# Designing a minibinder against the bacterial immunogenic protein MPT70

Target sequence: MPDIVDTAVAAGSFKTLVAAVKAADLVDTLKGAGPFTVFAPTDAAFAQFPAAVIQDLLKPENKGKLQGILTYHVVPGKVLAADVVKLKAAKSVQGQNLKIDTTDGVKVDDANVVKTDIQCSNGVIHVIDAVMLPK

Starting binder: EEEEEEEKERFERLFRLFKKRVGPPDSSDFVYFMMRYYLLFRNSEKIEEAEEYLKELRKFATGKNREVYEEFYREMMKMLEEKRRRRRRQ

All structures and effects on binding described here are computed, and none has been tested by experiment.

## Mutant 1

The starting design is the first parent, and the change is Tyr32→Asn in its second helix. The model cannot place this parent reliably on MPT70, so Tyr32 has no assignable partners. The mutant is a poorer predicted binder and is dropped. Its placement is also uncertain, leaving no contacts to explain the cost of trading a ring for a small amide.

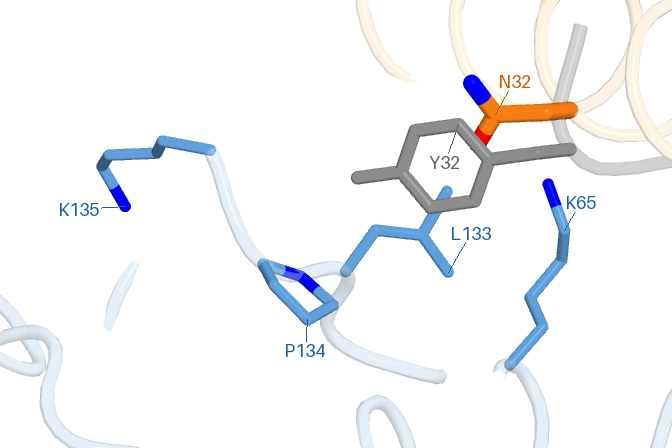
Tyr32→Asn near target Lys65, Leu133 and Pro134, with the old side chain gray, the new one orange and target residues blue. In every panel, a dashed line is a polar contact in that particular model; the text follows the consensus of the predictions, so the two can differ.

## Mutant 2

Glu3→Asn/Met35→Gln/Glu75→Asp alters helices 1, 2 and 4, at positions with no established contacts. The combination ranks worse and is discarded. No dependable binding mode emerges, and the three changes cannot be judged separately.

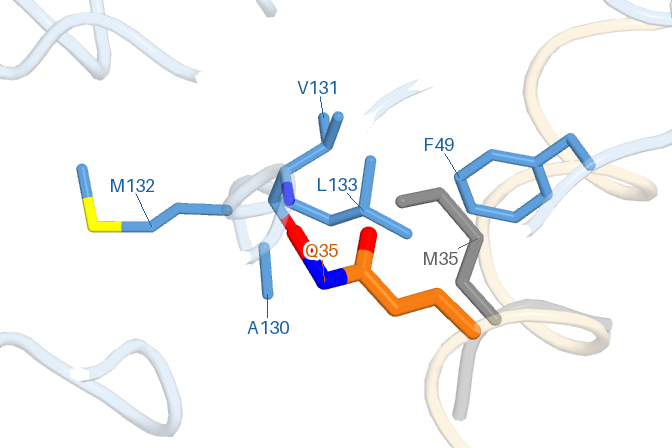
Met35→Gln near target Phe49, Met132 and Leu133, with the old binder superposed on the new pose.

## Mutant 3

Arg36→Glu/Tyr38→Leu/Glu75→Gln reverses a charge and removes a ring in helix 2, and neutralizes an acid in helix 4. None of these has a known partner. The mutant underperforms in silico and is set aside, with no trustworthy interface to show why.

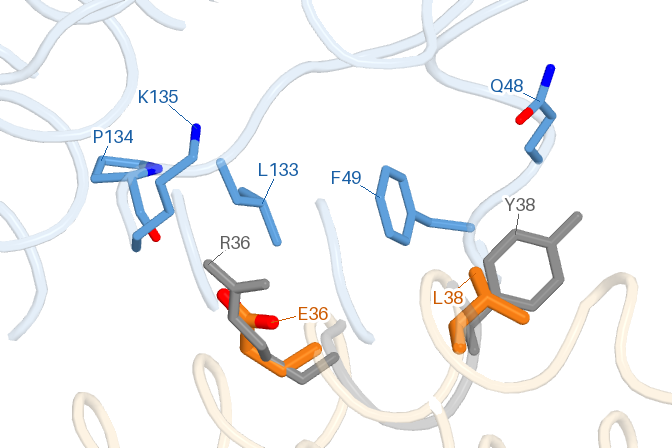
Tyr38→Leu and Arg36→Glu near target Gln48, Phe49 and Leu133.

## Mutant 4

Tyr38→Gln puts a flexible amide in place of a helix 2 ring whose contacts are undefined. The prediction is about level, so the parent stays. Gln38 is modeled hydrogen-bonding to the backbone of target Gln48 and resting against Phe49, but these contacts bring no clear advantage.

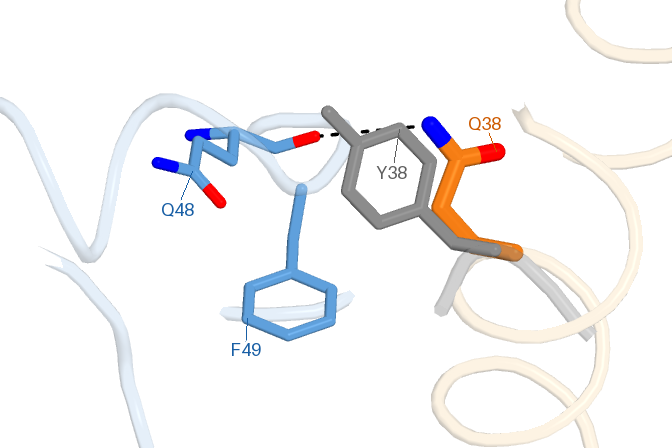
Tyr38→Gln beside target Gln48 and Phe49.

## Mutant 5

Glu3→Lys/Asp29→Thr/Tyr32→His removes two acids and shrinks a ring in the still unplaced parent. It comes out behind in the prediction and is not kept. The docking remains too uncertain to suggest a cause.

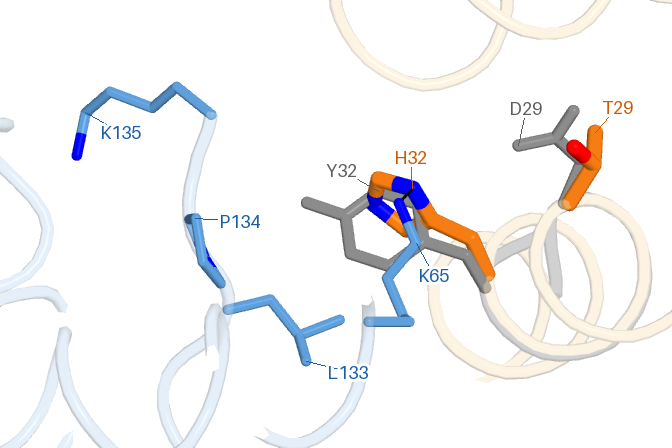
Tyr32→His and Asp29→Thr near target Lys65, Leu133 and Pro134.

## Mutant 6

Tyr32→Trp/Met35→Trp/Tyr38→Leu reshapes one face of helix 2, where no partners are yet defined. The mutant ranks about the same, and the parent is retained. The added aromatic bulk does not settle the binder on the target.

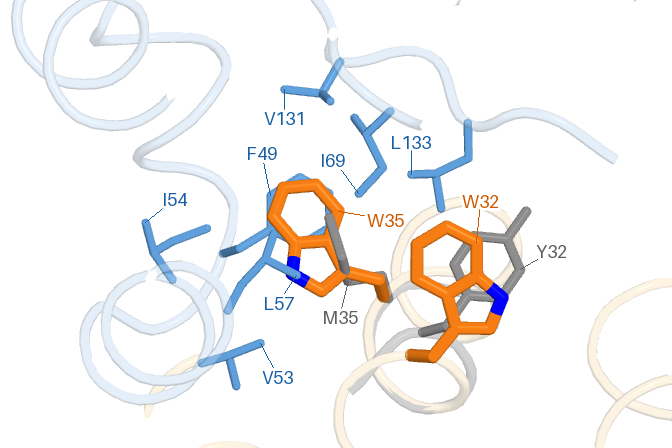
Met35→Trp and Tyr32→Trp near target Phe49, Leu57, Ile69 and Leu133.

## Mutant 7

Phe72→Tyr adds a hydroxyl to a helix 4 ring with no assigned contacts. Predicted binding barely moves and the orientation stays unresolved, so Phe72 remains.

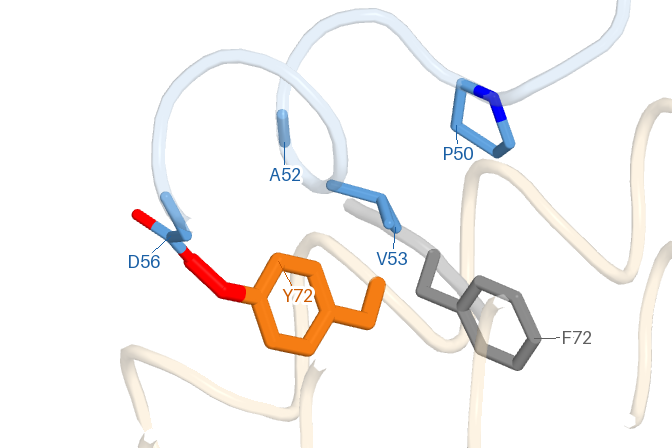
Phe72→Tyr near target Pro50, Ala52, Val53 and Asp56.

## Mutant 8

Met35→Ile swaps a flexible helix 2 side chain, its partners unknown, for a β-branched one. The result is a poorer predicted binder, and Met35 stays. Both this and the glutamine in mutant 2 accompany a decline, hinting at a preference for methionine, though no reliable contacts explain it.

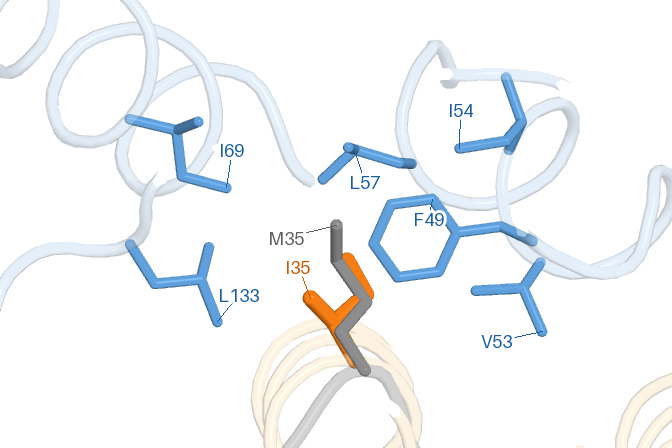
Met35→Ile near target Phe49, Leu57, Ile69 and Leu133.

## Mutant 9

Tyr38→Gln/Glu71→Val/Glu75→Phe combines the earlier glutamine with two hydrophobic replacements in helix 4, all at sites without defined partners in the parent. The ranking is essentially unchanged, and nothing carries forward. This time the Gln38 contacts cannot be assigned with confidence.

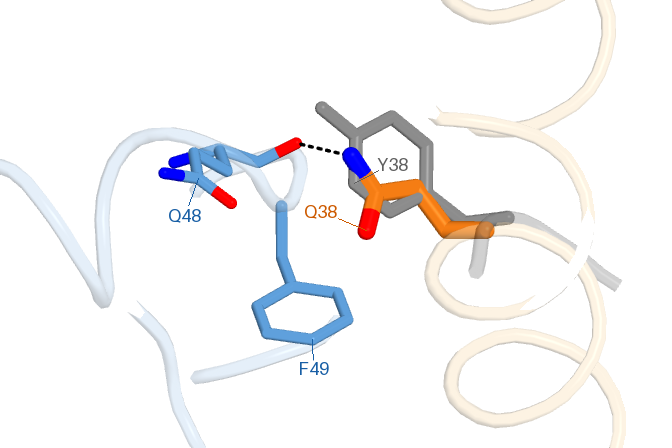
Tyr38→Gln beside target Gln48 and Phe49.

## Mutant 10

Glu3→Asp shortens an acid at the start of helix 1, with no known contact. The mutant performs like the parent in silico and is no easier to place, so it is passed over.

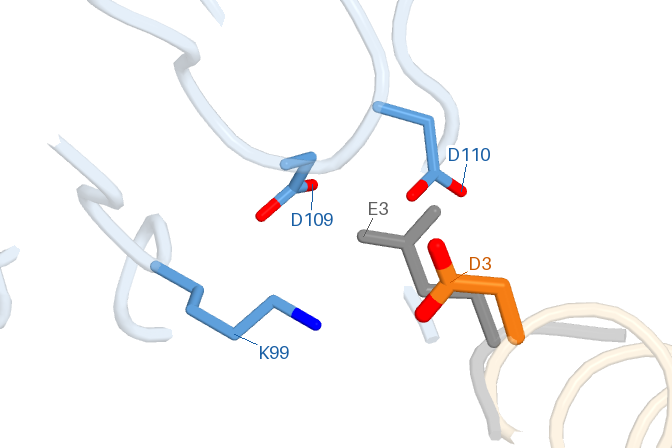
Glu3→Asp near target Lys99, Asp109 and Asp110.

## Mutant 11

Ser28→Tyr/Tyr32→Trp/Arg36→Ile adds hydrophobic surface to helix 2 and the preceding loop, where contacts remain undetermined. It ranks worse and is dropped. Without a credible complex, the loss has no structural explanation.

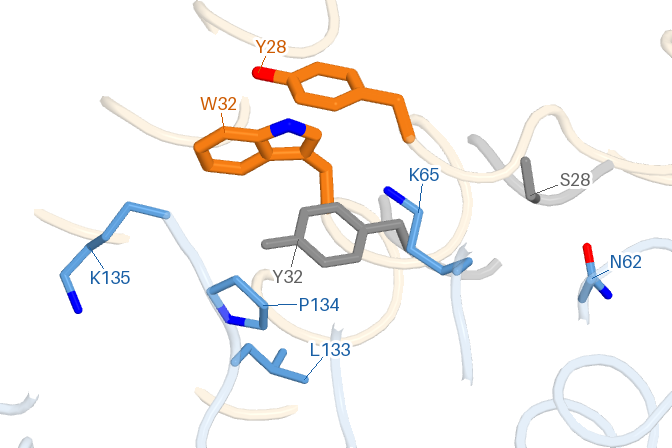
Tyr32→Trp and Ser28→Tyr near target Asn62, Lys65 and Pro134.

## Mutant 12

Glu6→Met replaces a helix 1 acid, again without an identified partner, with a nonpolar chain. The prediction shows no real difference, the docking is still ambiguous, and the starting design remains the parent.

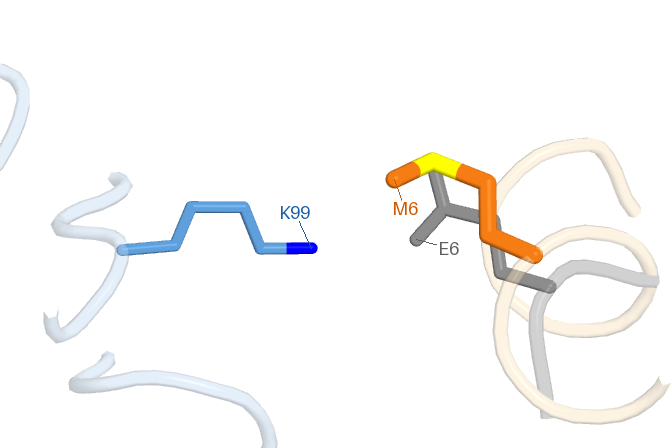
Glu6→Met near target Lys99.

## Mutant 13

Glu12→Asn puts a shorter, neutral side chain into helix 1, where the glutamate has no assignable contacts. The mutant is a far better predicted binder and becomes the parent.

The complex is now well defined. Asn12 lies against target Pro50 and Ala52 and hydrogen-bonds to the backbone of Ala51 and Ala52, at the start of a target helix. Backbone groups at a helix end lack their usual partners, and a compact amide can probably satisfy them without the cost of burying a charge. As the only change, it accounts for the gain.

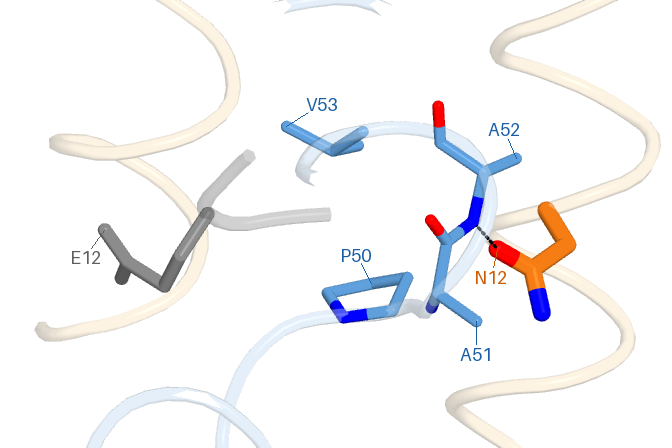
Glu12→Asn beside target Pro50, Ala51, Ala52 and Val53, with the old binder superposed on the new pose.

## Mutant 14

The changes are Phe15→Tyr/Ser28→Gly/Asn43→Tyr. In the parent, Phe15 on helix 1 packs against target Ala52, Val53 and Asp56, and loop residue Ser28 meets target Asn62 and Lys65. Asn43 on helix 2 has no persistent contact. The mutant comes out ahead in the prediction, and all three changes carry forward.

Tyr15 keeps the ring's packing and adds a hydrogen bond to Asp56, Tyr43 hydrogen-bonds to target Gln48, and Gly28 only grazes the surface. Binder Arg16 gains a hydrogen bond to target Gln55, while Asn12 loses its packing against Ala52 and binder Arg42 its packing against Gln48. The new hydrogen bonds plausibly outweigh these losses, but no single change can be credited.

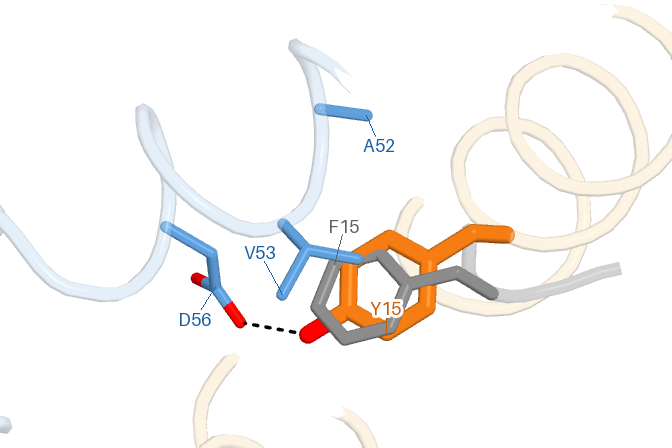
Phe15→Tyr against target Ala52, Val53 and Asp56.

## Mutant 15

Tyr32→Met removes a ring that contacts target Lys65, Ile69, Leu133 and Pro134 and hydrogen-bonds to the Pro134 backbone. The mutant ranks about level, and Tyr32 stays. Methionine keeps only the packing against Lys65 and Ile69. A sizable nonpolar chain may therefore suffice here, which would fit the decline with asparagine in mutant 1, although that comparison used a different parent.

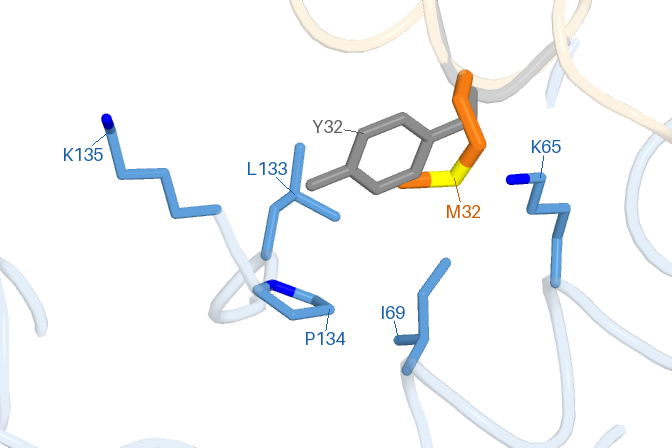
Tyr32→Met near target Lys65, Ile69, Leu133 and Pro134.

## Mutant 16

Lys8→Arg/Tyr53→Arg/Glu71→Gln alters helices 1, 3 and 4. Only Lys8 steadily touches the target, hydrogen-bonding to the Ala47 backbone and lying along Phe49 and Pro50. The mutant ranks far worse and is discarded.

The binder shifts, and neither arginine holds a contact. Binder Phe11 and Asn12 leave target Pro50, and Asn12 loses its bond to Ala51. Binder Glu3 and Glu7 approach the like charge of target Asp110. Gln71 now meets target Ala52 and binder Ser27 bonds to target Asn62, evidently without compensating. The bulkier arginine may not fit at position 8, but replacing binder Tyr53 could also disturb the fold.

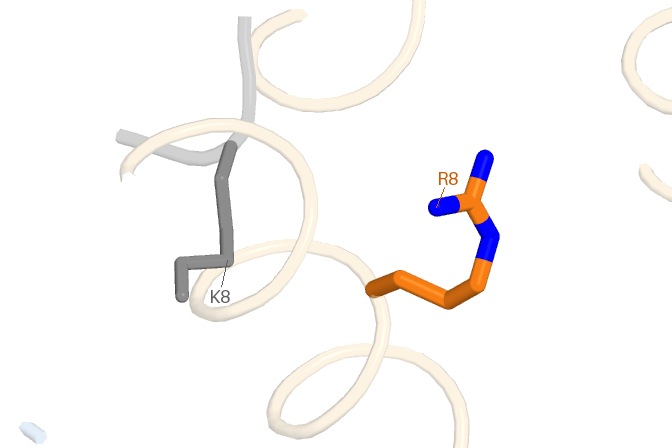
Lys8→Arg, with the old binder superposed on the new pose and no target residue close enough to draw.

## Mutant 17

Phe11→Ala/Asn12→Gln/Tyr43→Asn changes three interface residues. Phe11 and Asn12 both lie on target Pro50, Asn12 bonds to the Ala51 and Ala52 backbone, and Tyr43 bonds to target Gln48. This mutant falls far behind in the prediction, so the parent stands.

Gln12 preserves the asparagine's contacts, but Ala11 hardly reaches Pro50 and Asn43 loses Gln48. Binder Lys8 loses its Ala47 bond and Pro50 packing, and Arg16 its bond to Gln55. Renewed Arg42 packing against Gln48 and a salt bridge from binder Lys46 to target Asp110 do not rescue it. Uncovering Pro50 is a likely cause, though the changes are not separated.

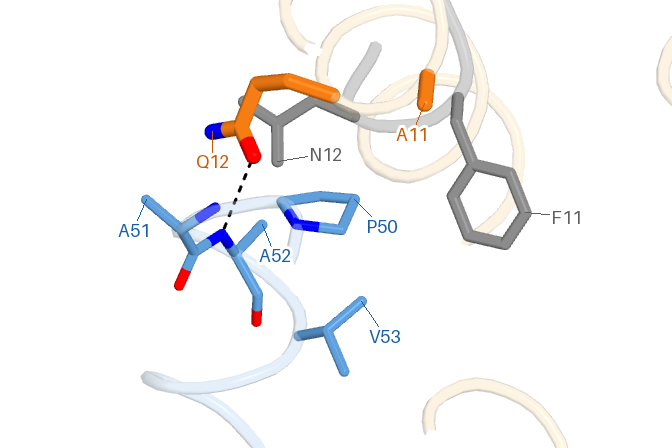
Asn12→Gln and Phe11→Ala near target Pro50, Ala51 and Ala52.

## Mutant 18

Pro24→Glu replaces a loop proline that rests against target Glu61. In silico the mutant roughly matches the parent, and it is not adopted. Glu24 makes no lasting contact, suggesting that this edge of the interface contributes little. Binder Arg42 also packs against target Gln48 and takes over the hydrogen bond from Tyr43.

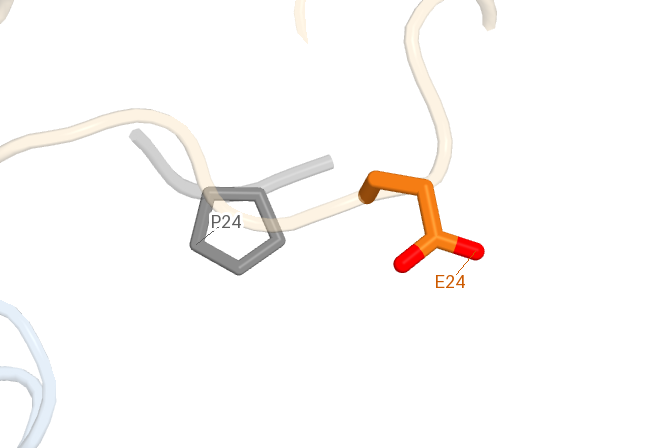
Pro24→Glu, with the old binder superposed on the new pose and no target residue near enough to show.

## Mutant 19

Asp29→Glu lengthens a helix 2 acid that forms a salt bridge with target Lys65. Predicted binding is about the same, and Asp29 stays. Glutamate keeps the bridge and adds packing against the lysine, whose flexibility probably accommodates either length.

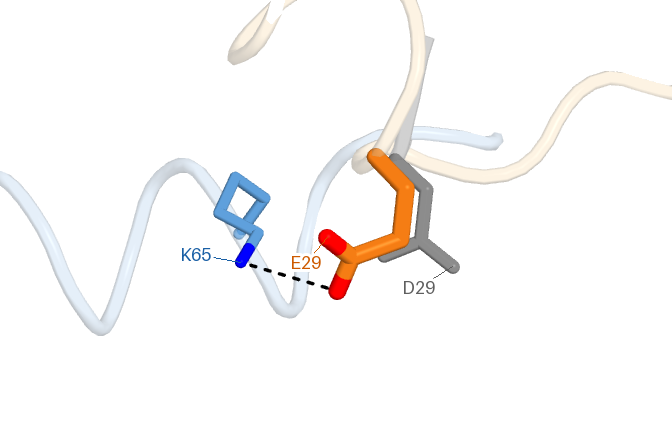
Asp29→Glu beside target Lys65.

## The resulting design

The best design is mutant 14, carrying Glu12→Asn/Phe15→Tyr/Ser28→Gly/Asn43→Tyr. It is a far better predicted binder than the start, with a confidently modeled interface.

Final sequence: EEEEEEEKERFNRLYRLFKKRVGPPDSGDFVYFMMRYYLLFRYSEKIEEAEEYLKELRKFATGKNREVYEEFYREMMKMLEEKRRRRRRQ

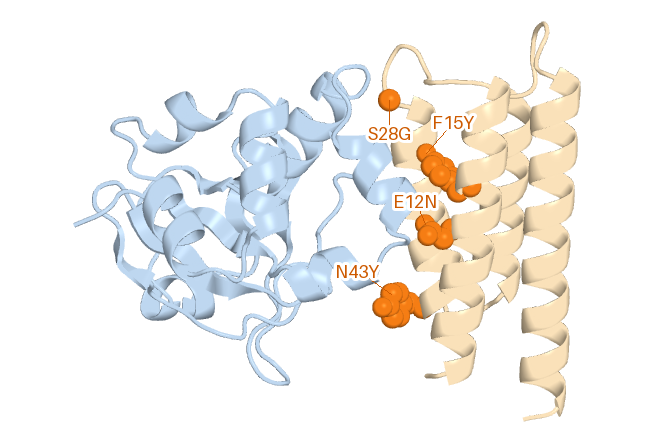
The final complex, with the target pale blue, the binder pale orange and side chains that differ from the start as orange spheres.

## What MPT70 wants from a binder

The predictions favor a binder whose first helix fits closely around target Pro50 to Ala52. The clearest preference is for a neutral amide over glutamate at binder position 12, bonding to the target backbone. Asparagine is the supported choice, while glutamine makes the same contacts but appears only in a much poorer combination. Lys8 and aromatic Phe11 complete the cover over Pro50. Farther along, Tyr15 supplies both packing and a hydroxyl for target Asp56, Lys19 pairs with that same acid, and Arg16 bonds to target Gln55.

The second helix supplies the hydrophobic face. Binder Val31, Tyr32, Met35, Tyr38 and Leu39 together cover target Phe49, Leu57, Ile69 and Leu133. Position 32 accepts tyrosine or methionine, while position 35 appears to prefer methionine to isoleucine. At the rim, either acid at position 29 pairs with target Lys65, and Tyr43 or Arg42 can bond to target Gln48. Loop position 24 tolerates losing its contact.

The predictions argue against glutamate at 12 and, from the less certain early models, asparagine at 32 and isoleucine at 35. They also disfavor combinations that pull positions 8, 11 and 12 away from Pro50, so Lys8 and Phe11 are best preserved, although neither was changed alone.